Side-chain replacements in a nanobody against a DUF2867 domain-containing protein

The site on this DUF2867 domain-containing protein posed a mixed chemical problem. Small nonpolar side chains lay among histidines and arginines, so a binder had to cover greasy patches without leaving the neighbouring polar groups short of partners.

The target sequence was: MSMPLFHRKPETARRVPGRDGSRAGGGVEAVVGAHRIPEPFRALSALPALHYADHFTLNTETAATPERWARAMFGDLPSPAERFIWRGLLGLRLSRGRSPDTVAGWRIAARGEDWIRLAAVSPLLAGELIVRSPRGQVSLSTFLHYRSGFGRTIWTPLSAVHRRLTPGLLRDAEAHVFENTP

The starting nanobody (VHH) was: QVQLQESGGGLVQPGSSLRLSCAASGFTFSDYDMHWVRQAPGKGPEWVSIITFDGSAKNYATSVKGRFSISRDNPSKTLYLQMNSLRPEDSAVYYCARGRWELFDNFFTNKLDYRGQGTQVTVSS

Co-folded model of the target and the binder:
Amino acid sequence: MSMPLFHRKPETARRVPGRDGSRAGGGVEAVVGAHRIPEPFRALSALPALHYADHFTLNTETAATPERWARAMFGDLPSPAERFIWRGLLGLRLSRGRSPDTVAGWRIAARGEDWIRLAAVSPLLAGELIVRSPRGQVSLSTFLHYRSGFGRTIWTPLSAVHRRLTPGLLRDAEAHVFENTP
Amino acid sequence: QVQLQESGGGLVQPGSSLRLSCAASGFTFSDYDMHWVRQAPGKGPEWVSIITFDGSAKNYATSVKGRFSISRDNPSKTLYLQMNSLRPEDSAVYYCARGRWELFDNFFTNKLDYRGQGTQVTVSS
């Protein structure tokens, strides 16, 4: 089962061993709740109001562009599991092909020096995935604005799974970026 | 027929409070996000605040954050704006507006498709 949002849980390791000295270990910090999102991150959103927000940060010495981080997290094309959840359950309109203007079917709606905003919409909700990669860290924000109570009903149980899996998603993306650094 | 009627405006001194109301009819109020917009003389419209259809999420323009509070009562089909610590620059005609979801390729918007006649708020010494 290969889903960025629903991967197999990593077997271990909240801490990367420093035994070989090639990579520093780090924890993933989480913030959940629209009112808890610091203003600089909230300002990156184009959503008029947030029903749901979370924000996960990994401290890392690995450096890459925000887009490269986003592709390491989600892939160039949506996985079968991502298609089931995002397109099937949430109804999100995902682009069908690989494109420099999309990441895993999400449109790249805006870019800045150290961030990228991915956006997708459905009849149930509007969603943003925002990746920031300033020096020394990478973060993923997930922001949603529901159109109706049905959008809330569908996302609420999925959000718990999403929050459980996201730390592993960030650590796996770090490993991928590190291994593919020239 | 969609109708929105604002009330509660008036002339007040700086530092005062006012509560605006907006009575809605002609549509299912609880299906729509609602907004406040204001327009001062000689200026374009300025967005003030949004409350989502279920009342669970809100947002404000930077100029009013911490001073204004939006709320709604879906059973009575009424939208409110509590305005505290009023300043002369808050003087404007205040309109409530219905937000409609629009689905677009690269983004989404809460488009304002109807507004009321407005209520005048004047803050002066």

Positions were numbered sequentially along each chain, not by an antibody scheme. All structures and binding outcomes were computational estimates, and none was measured. Each candidate was made from, and compared with, the best design up to that point, called the template.

The first candidate combined F53→Y and N59→F in CDR2 with F108→I in CDR3. F53 had rested against target H51 and Y146 through G149, N59 had hydrogen-bonded to the backbone of target P48 and touched A49, and F108 had covered target L47, V121 and A126. Together the replacements were predicted to diminish binding sharply. No reliable binding arrangement emerged, and the loss could not be assigned to any one of them.

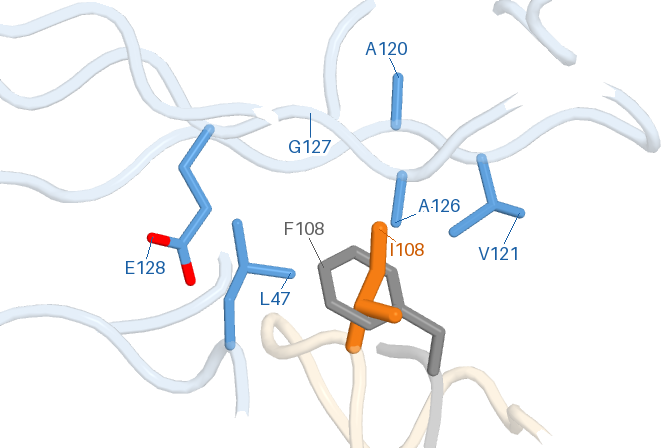
F108→I is overlaid on the template's pose, with the old side chain gray, the new one orange and target residues, including L47, V121 and A126, blue. Only one of the repeated predictions is pictured each time, with dashes for its possible hydrogen bonds; the text follows the consensus of the predictions, so the two can differ.

The next candidate carried D33→P in CDR1, F53→L in CDR2 and F107→W in CDR3. D33 had hydrogen-bonded to target H145, F53 had lain along target H51 and Y146 through G149, and F107 had grazed target V121. The modelled interface deteriorated severely. The nanobody could not be placed with confidence, leaving the individual effects unresolved.

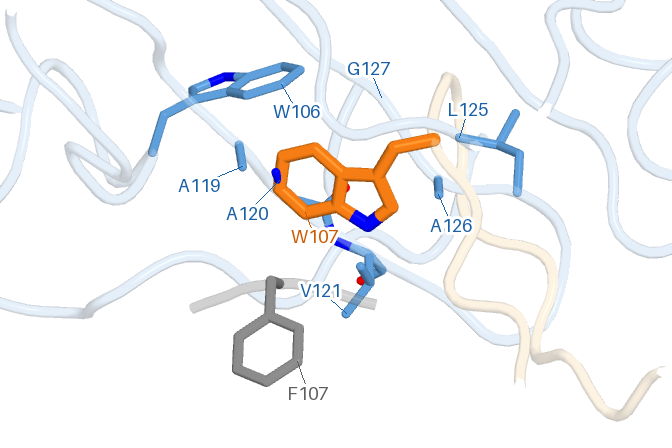
F107→W is overlaid on the template's pose near target W106, V121 and L125.

W101→G changed a CDR3 residue that had packed against target L125, A126, H145, Y146 and R147. It was expected to reduce affinity greatly, and no dependable pose remained. Glycine has no side chain, so the likely cause was loss of the broad indole surface, perhaps compounded by a more flexible loop.

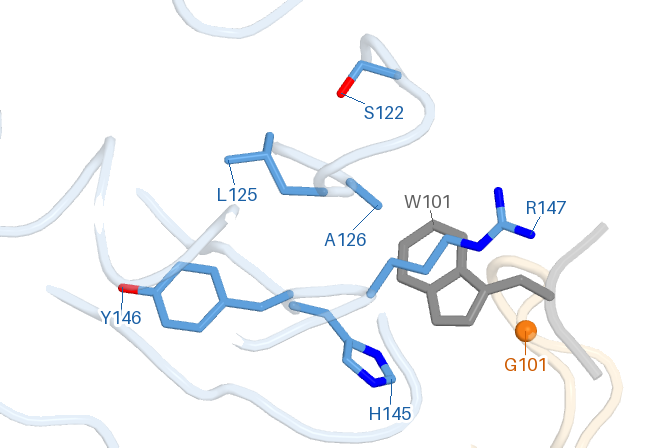
W101→G is overlaid on the template's pose beside target L125, A126, H145 and R147.

N110→Y altered a CDR3 asparagine that had leaned on target P48. The modelled interface improved, and this candidate became the template. In a shifted pose, the tyrosine reached target H145 as well as P48, while binder F108 gained contact with target R93. A larger, less polar side chain probably suited the nonpolar proline ring better.

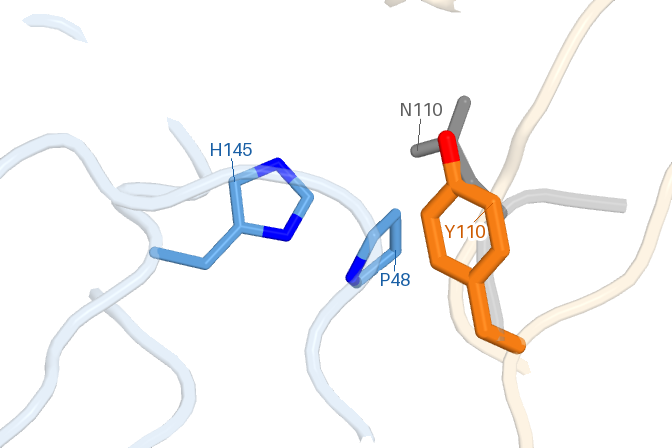
N110→Y is shown with target P48 and H145.

D33→P, now on its own, replaced the aspartate that had hydrogen-bonded to target H145. The modelled interaction got weaker. Proline only brushed H145, and despite some new contacts elsewhere, binder F108 lost target R93 and binder Y110 lost target H145. Proline's side chain cannot hydrogen-bond, which plausibly explained the decline, although its rigid backbone may also have mattered.

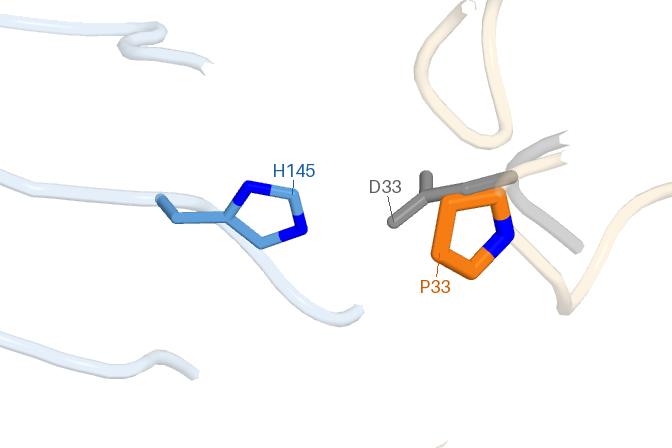
D33→P is shown beside target H145.

In CDR2, S56→E replaced a serine that had hydrogen-bonded to target R152. It was predicted to boost binding and was carried forward. The glutamate made only glancing contact with target H51 and R152. Attraction to the arginine was conceivable, but no salt bridge appeared, and the contacts did not explain the gain.

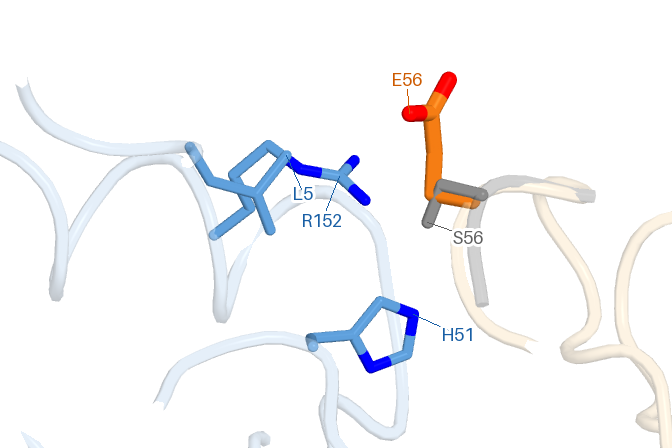
S56→E is shown with target L5, H51 and R152.

D33→Y put an aromatic ring in place of the CDR1 carboxylate paired with target H145. This was predicted to be highly damaging, and no trustworthy pose was found. Both proline and tyrosine removed a short, charged hydrogen-bond acceptor, and tyrosine's bulk may have added crowding.

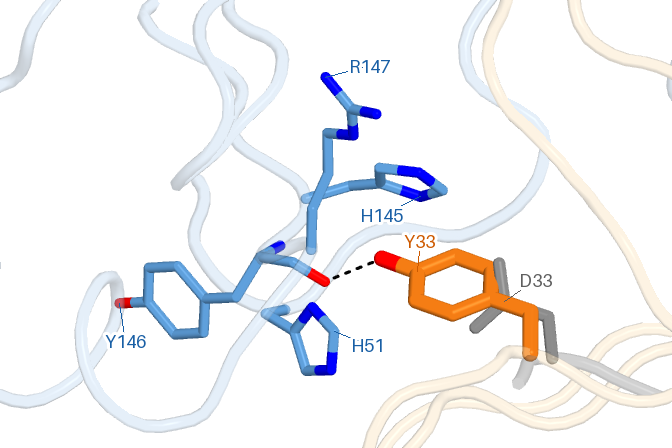
D33→Y is shown among target H51, H145, Y146 and R147.

Another candidate joined T52→S and K58→T in CDR2 with F104→S in CDR3. T52 had hydrogen-bonded to and packed against target H51, K58 had skimmed target A49, and F104 had lacked a consistent partner. The combination was expected to enhance affinity and became the template. Binder S52 kept the hydrogen bond, T58 lightly touched target R42 and A49, and binder S104 found no lasting contact. Binder W101 lost a contact with target L47, and binder Y110 one with target H145. These changes offered no clear explanation, and no single replacement could be credited.

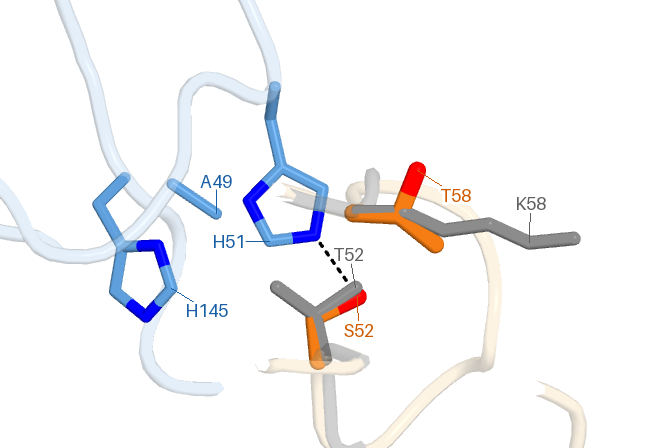
T52→S and K58→T are shown with target A49, H51 and H145.

F53→V, A57→P and the reversal T58→K were then combined in CDR2. F53 had covered target Y146, R147 and S148, A57 had sat against target A49 and H51, and T58 had just reached target R42 and A49. The modelled interaction got much weaker, with no credible pose. Lost ring packing or a loop strained by proline could have contributed, but this candidate did not separate them.

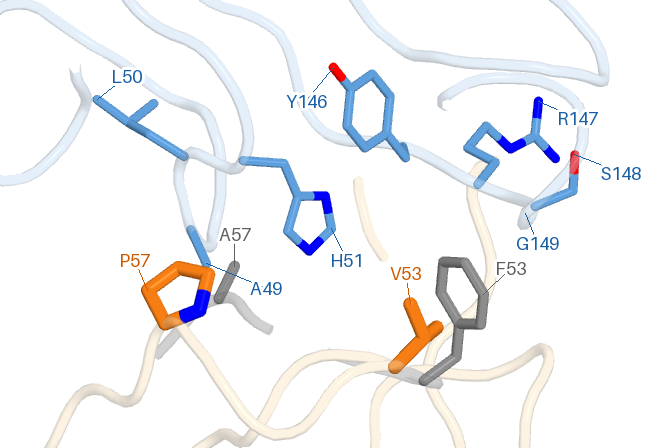
A57→P and F53→V are shown near target A49, H51, Y146 and R147.

F53→V alone exchanged the ring lying on target Y146, R147 and S148 for a short, branched side chain. It was expected to reduce affinity steeply. Valine scarcely reached target R147, and the nanobody shifted. New CDR2 contacts formed, but the hydrogen bonds from binder D33 to target H145 and from binder S52 to target H51 disappeared. The ring therefore seemed to help hold these polar pairs in register, and its replacement by valine could have sufficed to explain the preceding result.

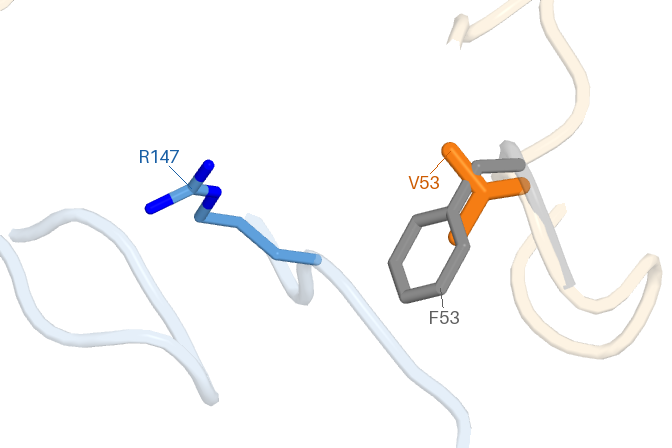
F53→V is shown by target R147, with the template overlaid on the new pose.

The following candidate contained A57→N, W101→T and Y110→V. A57 had contacted target A49 and H51, W101 had spanned target P48, V121, A126, H145 and R147, and Y110 had rested on target P48. The set was predicted to be severely damaging and yielded no reliable placement. Losing the tryptophan was a reasonable suspect, given the glycine result, though the other replacements could not be cleared.

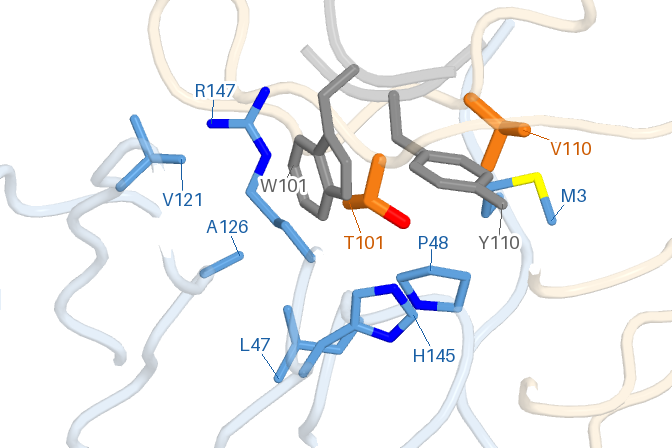
W101→T and Y110→V are shown with target P48, V121, A126, H145 and R147.

I50→T, F53→Q and N59→D made CDR2 more polar. I50 had covered target P48 and A49, F53 had lain on target Y146 through S148, and N59 had hydrogen-bonded to the backbone of target P48 and touched A49. The modelled interface deteriorated. In a shifted pose, binder T50 retained target P48, binder Q53 hydrogen-bonded to the backbone of target Y146, and binder D59 formed a salt bridge with target R42. The new polar pairs apparently did not repay the lost contacts, perhaps because polar groups must shed water before pairing.

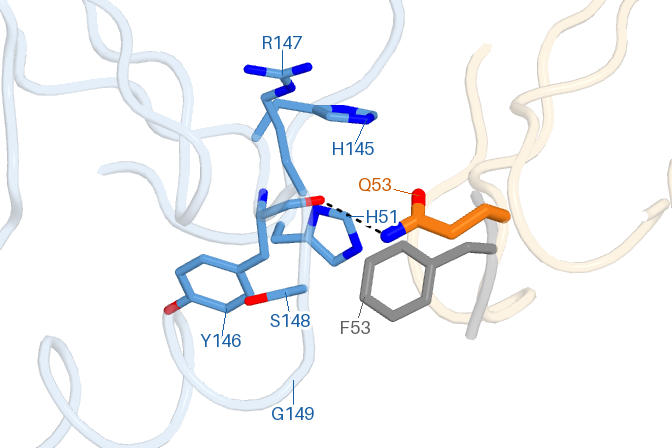
F53→Q is shown with target H51 and H145 through G149.

F107→E placed an acid where the binder's phenylalanine had packed against target R107. It was predicted to be tolerated, with no clear gain, so the template stayed. Glutamate only grazed the arginine, while binder W101 regained target L47. The ring seemed dispensable, and an opposite charge nearby was not enough to produce a salt bridge.

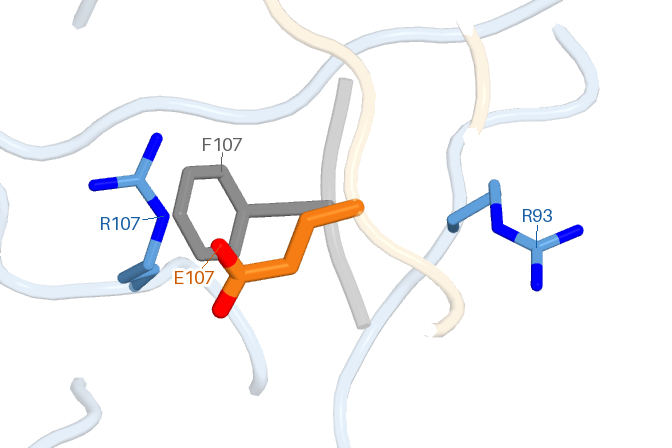
F107→E is shown with target R93 and R107.

F108→Y added a hydroxyl to the CDR3 ring that had nestled against target R93, V121, S122 and R147. Predicted binding was essentially unchanged, and the replacement was not kept. Tyrosine met the same residues, suggesting that the shared ring did the packing and the hydroxyl added little.

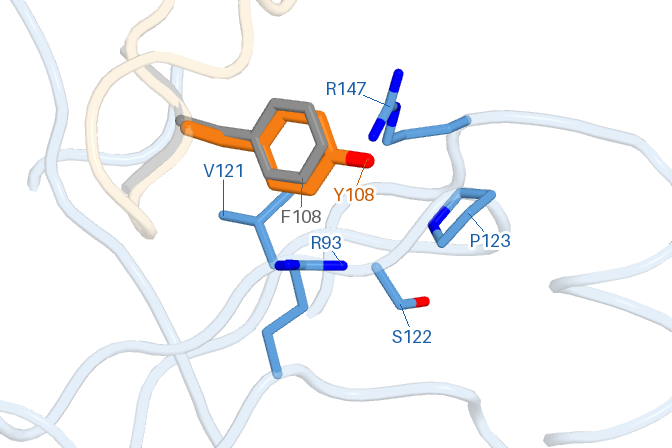
F108→Y is shown among target R93, V121, S122 and R147.

Y110→M swapped the ring on target P48 for a flexible, sulfur-containing chain. Expected affinity stayed about level, and the template kept tyrosine. Methionine still covered P48, while the pose shifted and contacts were traded, with binder F108 gaining target L47 and A119 but losing S122. Sizeable nonpolar surface thus appeared to matter more here than aromaticity.

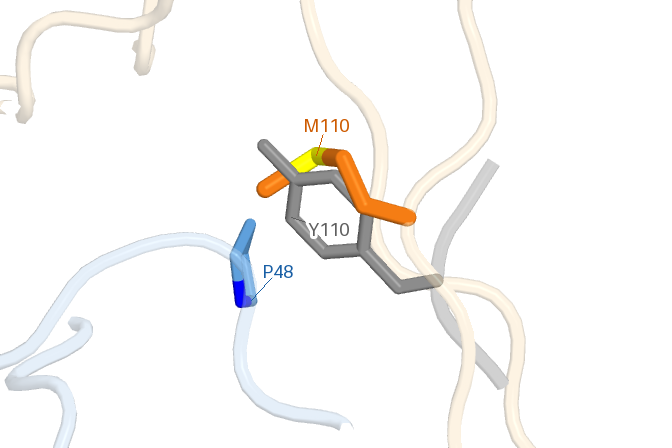
Y110→M is shown against target P48.

E56→H replaced the glutamate at the fringe of target H51 and R152. The modelled interaction was about as strong as before, and the template was retained. Histidine brushed target H51, and binder W101 picked up target L47. This argued against negative charge as the sole reason for glutamate's predicted advantage over serine.

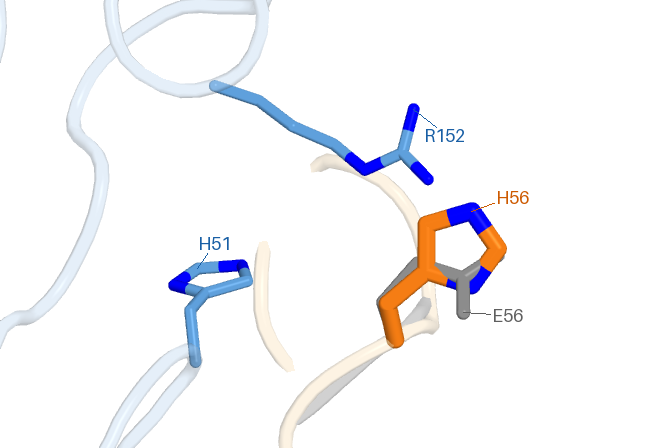
E56→H is shown with target H51 and R152.

The best design overall carried T52→S, S56→E, K58→T, F104→S and N110→Y. Its interface was confidently modelled, and it was predicted to bind far better than the starting nanobody.

Its sequence was: QVQLQESGGGLVQPGSSLRLSCAASGFTFSDYDMHWVRQAPGKGPEWVSIISFDGEATNYATSVKGRFSISRDNPSKTLYLQMNSLRPEDSAVYYCARGRWELSDNFFTYKLDYRGQGTQVTVSS

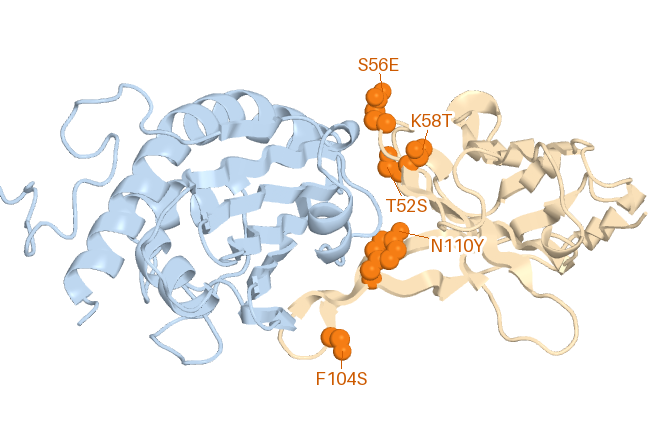
The whole final complex is shown with the target pale blue, the binder pale orange and the side chains that differ from the start as orange spheres.

The predictions favored a binder with broad aromatic surfaces beside short polar side chains. The clearest supports were binder F53 on target Y146 through S148, binder W101 across target P48, V121, A126, H145 and R147, and binder D33 hydrogen-bonded to target H145. Binder position 110 favored tyrosine or methionine on target P48, and position 108 accepted phenylalanine or tyrosine. Binder S52 and D54 hydrogen-bonded to target H51, D54 also paired with target R152, and binder I50, A57 and N59 lined the target loop around A49, although none was tested alone. Binder positions 56 and 107 allowed more freedom, with glutamate or histidine at the former and phenylalanine or glutamate at the latter. The predictions disfavored small side chains at binder positions 53 and 101, proline or tyrosine at 33, and trading CDR2's nonpolar packing wholesale for polar contacts.